# Side-chain requirements of a minibinder for a DUF4375 domain-containing protein

The target is a DUF4375 domain-containing protein from Bacillota, and the sequence used may represent a single domain of it. Its binding site is largely helical, bordered by loops, and mixes nonpolar side chains with polar and acidic ones.

Target sequence: MMTIKDFIKDTSHLNEAALVDISDQLWQIGSLSEIKQQVSHELFILHISMNMIGNWKGEGWWGVISEQAELVPYIPEALQALQLNHLKTAFEDVISIFPAYTIFSNDNECYYDMINFLQNVRFKVTDERLLMIPSEKRKEMVTSIKQKLDILEDLTEPLWGYGAESDGWIQVIDYIKTQL

Starting design, a 72-residue minibinder: SQAFSAEAIAAVEFVLKERMGGQPNNRDRKIEVLEELAREFEAEGTEASLEQAAIAKKMTIHLKWPFGRRRR

The target's helices contribute Leu19, Val20, Trp27, Met50 and Trp169 to the site, together with the acidic Glu16, Asp24, Glu59 and Glu70. Its loops supply Asp107, Tyr162 and Asp167. All structures and changes in binding described here are computed, and none is measured. Each variant is built on and compared with the baseline, the best design up to that point, and every mutation is in the binder.

## 1. Phe67→Trp

Predicted affinity falls with Phe67→Trp. In the starting design, this loop phenylalanine occupies a pocket lined by target Leu19, Val20, Ser23, Met50, Asn51, Gly54 and Trp169, and forms a backbone hydrogen bond with target Asn55. The variant cannot be placed reliably on the target, so the contacts do not show why the larger ring fares worse.

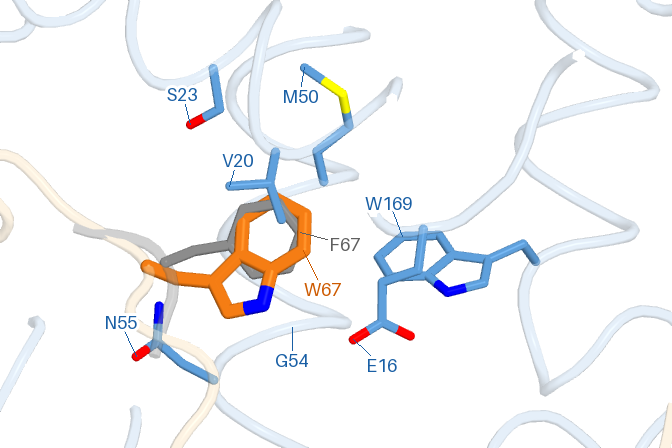
Phe67→Trp, with the old side chain in gray, the new one in orange and target residues, including Val20, Met50 and Trp169, in blue. Throughout, dashed lines are the polar contacts of just the one model drawn; the text goes by what most predictions agree on, which may be fewer bonds.

## 2. Met59→Phe

Met59→Phe, in helix 3, also lowers predicted affinity. Methionine lies against target Tyr162, whereas the variant has no dependable bound arrangement. A flexible side chain may adapt to the tyrosine more easily than a rigid ring can.

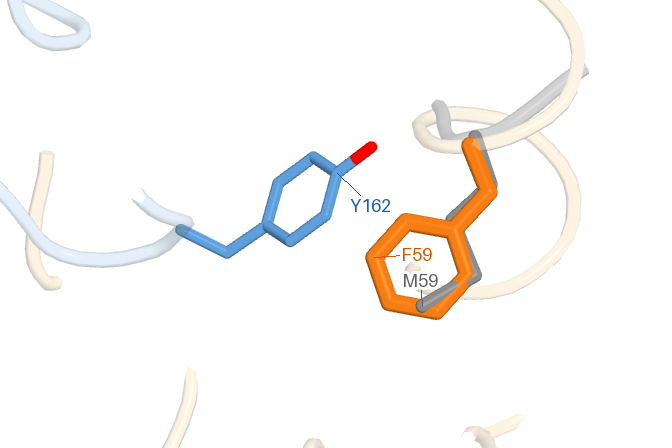
Met59→Phe beside target Tyr162, with the variant superimposed on the earlier design's pose.

## 3. Phe67→Leu

With Phe67→Leu, predicted affinity falls, and the starting design remains the baseline. Leucine is nonpolar but lacks the broad, flat ring that occupies the pocket around target Met50. A poorer fit is plausible, although the variant's position on the target is uncertain.

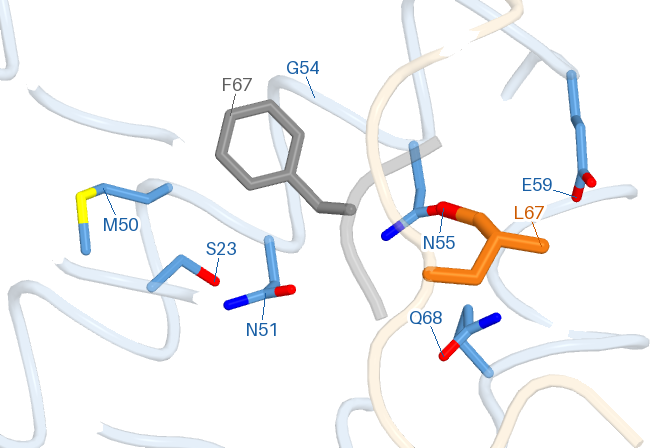
Phe67→Leu among target residues including Ser23, Met50, Asn51 and Asn55.

## 4. Ile55→Leu

Ile55→Leu raises predicted affinity sharply. Isoleucine at this helix 3 position has no persistent target contact, but leucine rests against target Tyr162. Binder Phe4 also gains contact with that tyrosine, and binder Ala3 with the adjacent Gly163, while the salt bridge from binder Arg71 to target Asp24 is lost.

The two side chains are isomers, which points to shape as the cause. Moving the branch one carbon away from the backbone probably lets a nonpolar cluster close around the tyrosine. Leu55 is carried forward in the new baseline.

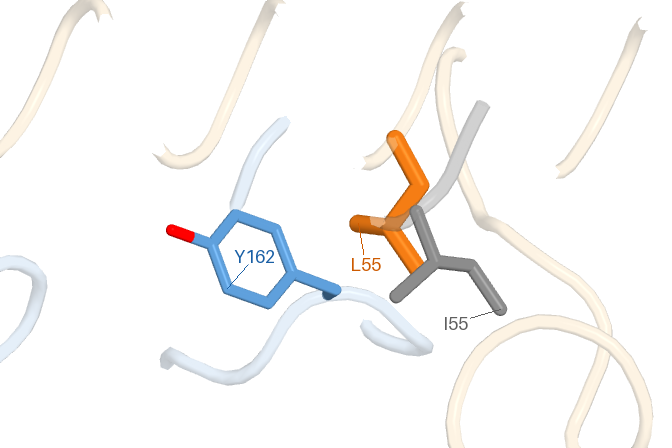
Ile55→Leu next to target Tyr162.

## 5. Glu47→Pro

Predicted affinity is essentially unchanged by Glu47→Pro. Neither residue makes lasting contact with the target from this position in helix 3. Proline often disrupts helices, but it appears tolerated here. The mutation is not retained.

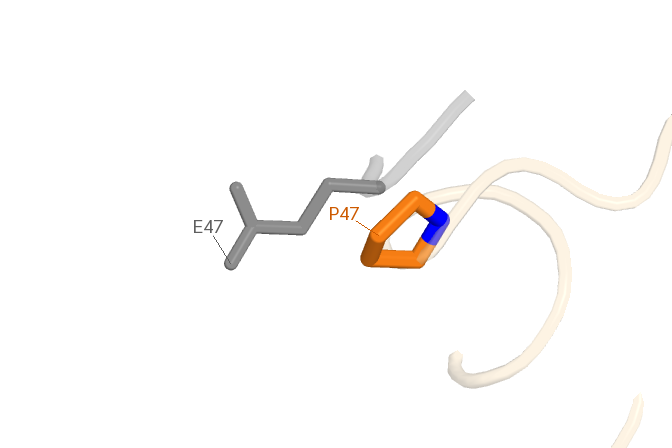
Glu47→Pro, with no target residue near enough to be drawn.

## 6. His62→Tyr

His62→Tyr brings a fall in predicted affinity. The helix 3 histidine hydrogen-bonds to target Glu16 and Tyr162 and lies against target Lys57 and Tyr162. Tyrosine keeps most of these interactions and adds packing with Glu16, but loses the hydrogen bond to Tyr162. The compact imidazole ring seems better proportioned to bridge these polar partners.

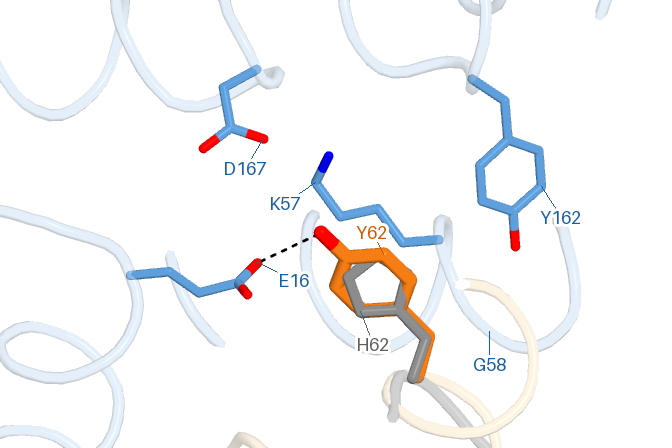
His62→Tyr with neighboring target residues including Glu16, Lys57 and Tyr162.

## 7. Ala3→Val/Leu63→Ser/Gly68→His

Predicted affinity falls steeply for Ala3→Val/Leu63→Ser/Gly68→His. Val3 preserves the contact with target Gly163, but Ser63 in helix 3 only grazes target Gly58, which leucine covered. In the loop, His68 loses glycine's backbone hydrogen bond to target Asn51 and finds no stable partner.

The binder shifts, and its Phe67 loses contact with target Met50, Gly54 and Asn55. Binder Lys30 now hydrogen-bonds to the backbone of target Gly58, and binder Trp65 meets target Glu16 and Met50, but these gains apparently do not compensate. The fall cannot be assigned to any one mutation.

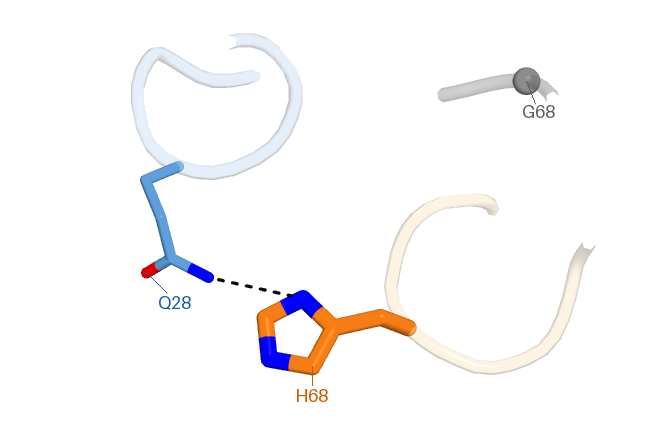
Gly68→His near target Gln28, with the old binder superimposed on the new pose.

## 8. Ser1→Arg/Gln2→Leu/Phe67→Val

The combination Ser1→Arg/Gln2→Leu/Phe67→Val lowers predicted affinity. Arg1, like serine, only brushes the region around target Ser166, and Leu2 loses a marginal contact with target Tyr162. Val67 gives up the pocket and merely skims target Trp27 and Gln68. Binder Trp65 gains packing with target Glu16 and Met50 and a hydrogen bond to target Asn51. Losing the phenylalanine contacts is a plausible cause of the fall, although this variant does not isolate it.

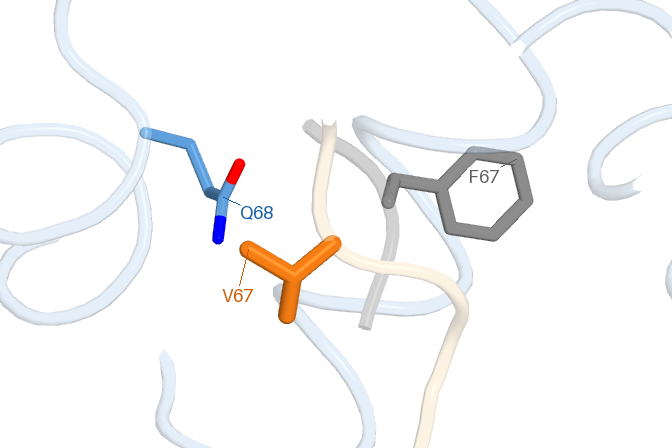
Phe67→Val near target Gln68, with the old binder overlaid on the new pose.

## 9. Gly68→Leu/Arg69→Tyr/Arg72→Tyr

Gly68→Leu/Arg69→Tyr/Arg72→Tyr, all in the C-terminal loop, reduces predicted affinity. Position 68 loses its backbone hydrogen bond to target Asn51, and position 69 no longer rests on target Trp27. Position 72, previously unengaged, gains only a glancing contact with target Ser31. Removing positive charge near an acidic surface may add to the cost.

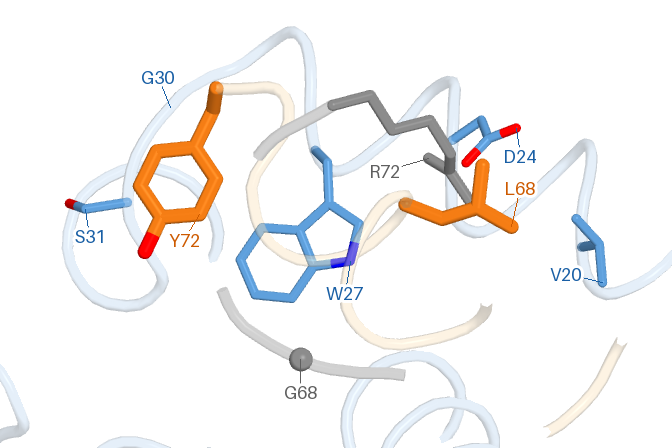
Gly68→Leu and Arg72→Tyr near target Asp24, Trp27 and Ser31, with the old binder overlaid on the new pose.

## 10. Lys58→Ser

A large fall in predicted affinity follows Lys58→Ser. The helix 3 lysine lies along target Tyr162 and forms a salt bridge with target Asp167, whereas the variant has no well-defined binding mode. Serine is short and uncharged, so it can probably replace neither interaction.

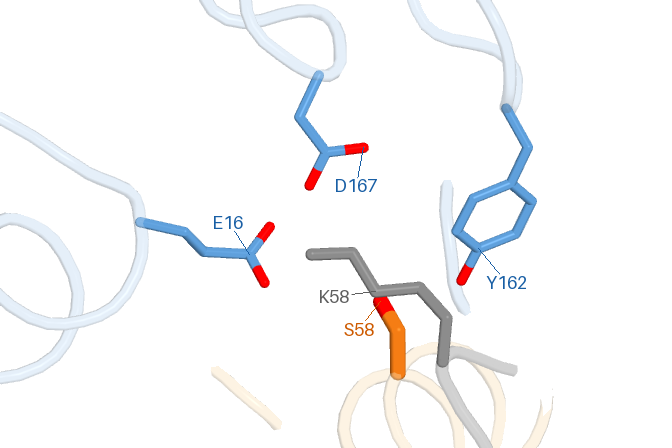
Lys58→Ser with target Glu16, Tyr162 and Asp167.

## 11. Gly68→Ile

Gly68→Ile alone lowers predicted affinity. The backbone hydrogen bond to target Asn51 gives way to faint contacts with target Trp27 and Gln68. The β-branched side chain may restrict the loop's conformation without supplying a useful interaction in return.

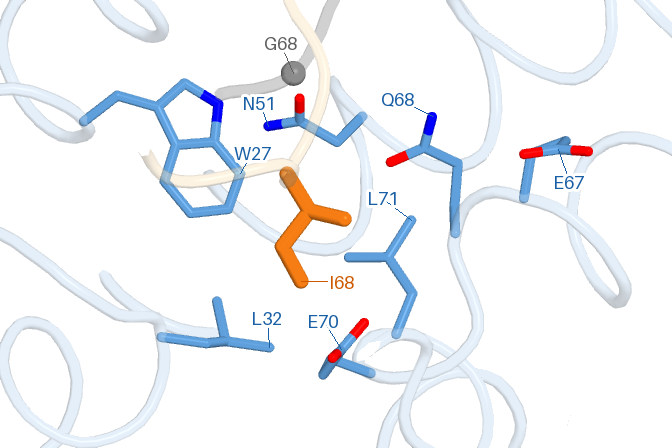
Gly68→Ile among target residues including Trp27, Asn51, Gln68 and Glu70.

## 12. Phe67→Leu/Arg69→Leu/Arg72→Leu

Predicted affinity falls with Phe67→Leu/Arg69→Leu/Arg72→Leu. Leu69 maintains the contact with target Trp27, and position 72 remains unengaged. Leu67, however, loses the pocket and only just reaches target Asn55. This agrees with the outcome of variant 3, although the loss of positive charge may also contribute.

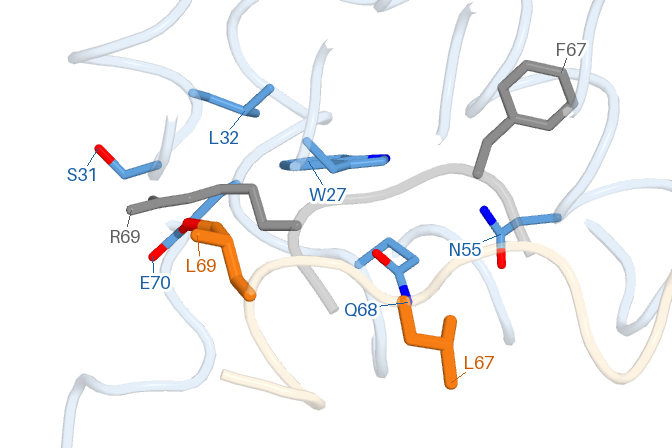
Phe67→Leu and Arg69→Leu near target Trp27 and Asn55, with the old binder superimposed on the new pose.

## 13. Gln2→His/Leu55→Gln/Phe67→Arg

For Gln2→His/Leu55→Gln/Phe67→Arg, predicted affinity falls sharply. In the baseline, binder Gln2 grazes target Tyr162, Leu55 sits against it, and Phe67 occupies the pocket. No reliable complex emerges for the variant. Making both nonpolar anchors polar at once probably weakens separate parts of the interface, but the individual effects are unresolved.

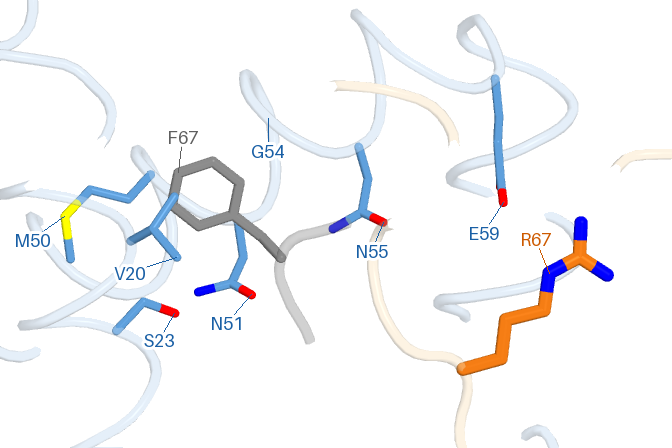
Phe67→Arg near target Met50, Asn55 and Glu59, with the variant superimposed on the earlier design's pose.

## 14. Phe67→Trp

On the baseline containing Leu55, Phe67→Trp leaves predicted affinity about the same and is not retained. Tryptophan contacts the same pocket residues as phenylalanine and keeps the backbone hydrogen bond to target Asn55. The pocket can therefore accommodate an indole ring, and size alone is unlikely to explain variant 1. Firmer anchoring at target Tyr162 may make the mutation easier to tolerate.

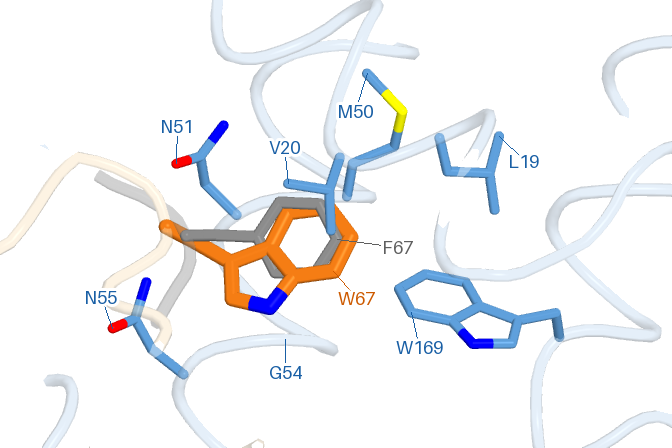
Phe67→Trp among target residues including Leu19, Val20, Met50 and Trp169.

## 15. Thr60→Leu/Phe67→Arg/Gly68→Arg

Predicted affinity rises with Thr60→Leu/Phe67→Arg/Gly68→Arg. Position 60, in helix 3, has no persistent target contact before or after. The binder shifts, and Arg67 exchanges the pocket for a salt bridge with target Glu59. Arg68 gives up the backbone hydrogen bond to target Asn51, but lies against target Trp27 and Ser31 and forms salt bridges with target Glu70 and Asp107. Meanwhile, binder Trp65 gains contact with target Glu16, Leu19 and Met50.

The loop appears to divide its work differently, with tryptophan filling the pocket while the arginines engage the surrounding acids. Trp65 also gains contacts in variants 7 and 8, so its recruitment alone may be insufficient. No single mutation can be credited, and all three pass into the new baseline.

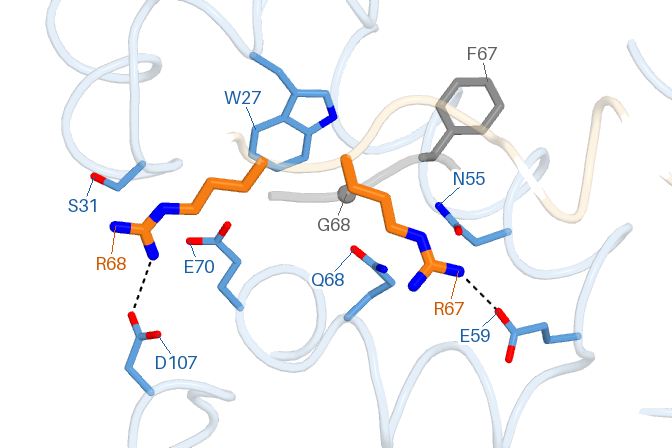
Phe67→Arg and Gly68→Arg with target Trp27, Glu59, Glu70 and Asp107, the old binder being superimposed on the new pose.

## 16. Ala3→Ile/Ile9→Trp/Lys58→Asn

Ala3→Ile/Ile9→Trp/Lys58→Asn lowers predicted affinity greatly. In the baseline, Ala3 meets target Gly163, Ile9 in helix 1 meets target Tyr162, and Lys58 lies along that tyrosine while pairing with target Glu16 and Asp167. The variant's placement is too uncertain to assign contacts. The fall is consistent with the loss of lysine in variant 10, although the bulkier residues at positions 3 and 9 may also crowd the cluster.

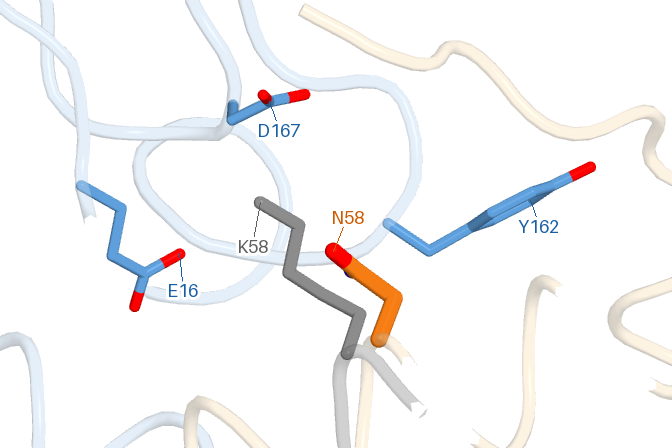
Lys58→Asn beside target Glu16, Tyr162 and Asp167.

## What the predictions favor

The best design of the series is variant 15, which carries Ile55→Leu/Thr60→Leu/Phe67→Arg/Gly68→Arg. Its predicted affinity is far above that of the starting design, and its interface is modelled with confidence.

Final sequence: SQAFSAEAIAAVEFVLKERMGGQPNNRDRKIEVLEELAREFEAEGTEASLEQAALAKKMLIHLKWPRRRRRR

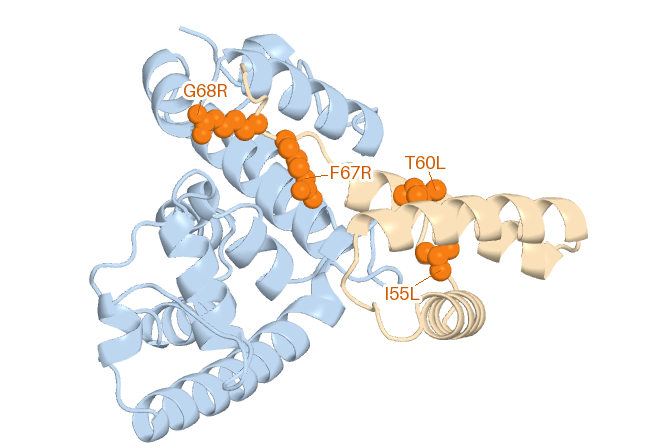
The whole final complex, with the target in pale blue, the binder in pale orange and the side chains that differ from the start as orange spheres.

The predictions first favor a closely fitted cluster around target Tyr162, formed by binder Phe4, Ile9, Leu55, Lys58, Met59 and His62. Single mutations support leucine over isoleucine at 55, a long cationic lysine over serine at 58, flexible methionine over phenylalanine at 59, and histidine over tyrosine at 62. Nearby, binder Leu63 covers target Gly58, although its contribution is not tested alone.

They also favor an aromatic side chain in the pocket around target Leu19, Val20, Met50 and Trp169. Phenylalanine or tryptophan at binder position 67 can fill it, as can Trp65 in the shifted arrangement. Leucine or valine at 67, offering neither a ring nor a charge, appears only in variants with lower predicted affinity.

Finally, they favor positive charge that can reach the surrounding acids. Binder Arg27 and Arg67 pair with target Glu59, Arg68 with target Glu70 and Asp107, Arg69 with target Asp24, and Arg70 with target Asp107. On this computed evidence, a design should avoid shortening and neutralizing Lys58, placing a bulky nonpolar residue at 68, or removing the ring at 67 without both another aromatic residue in the pocket and compensating contacts around it.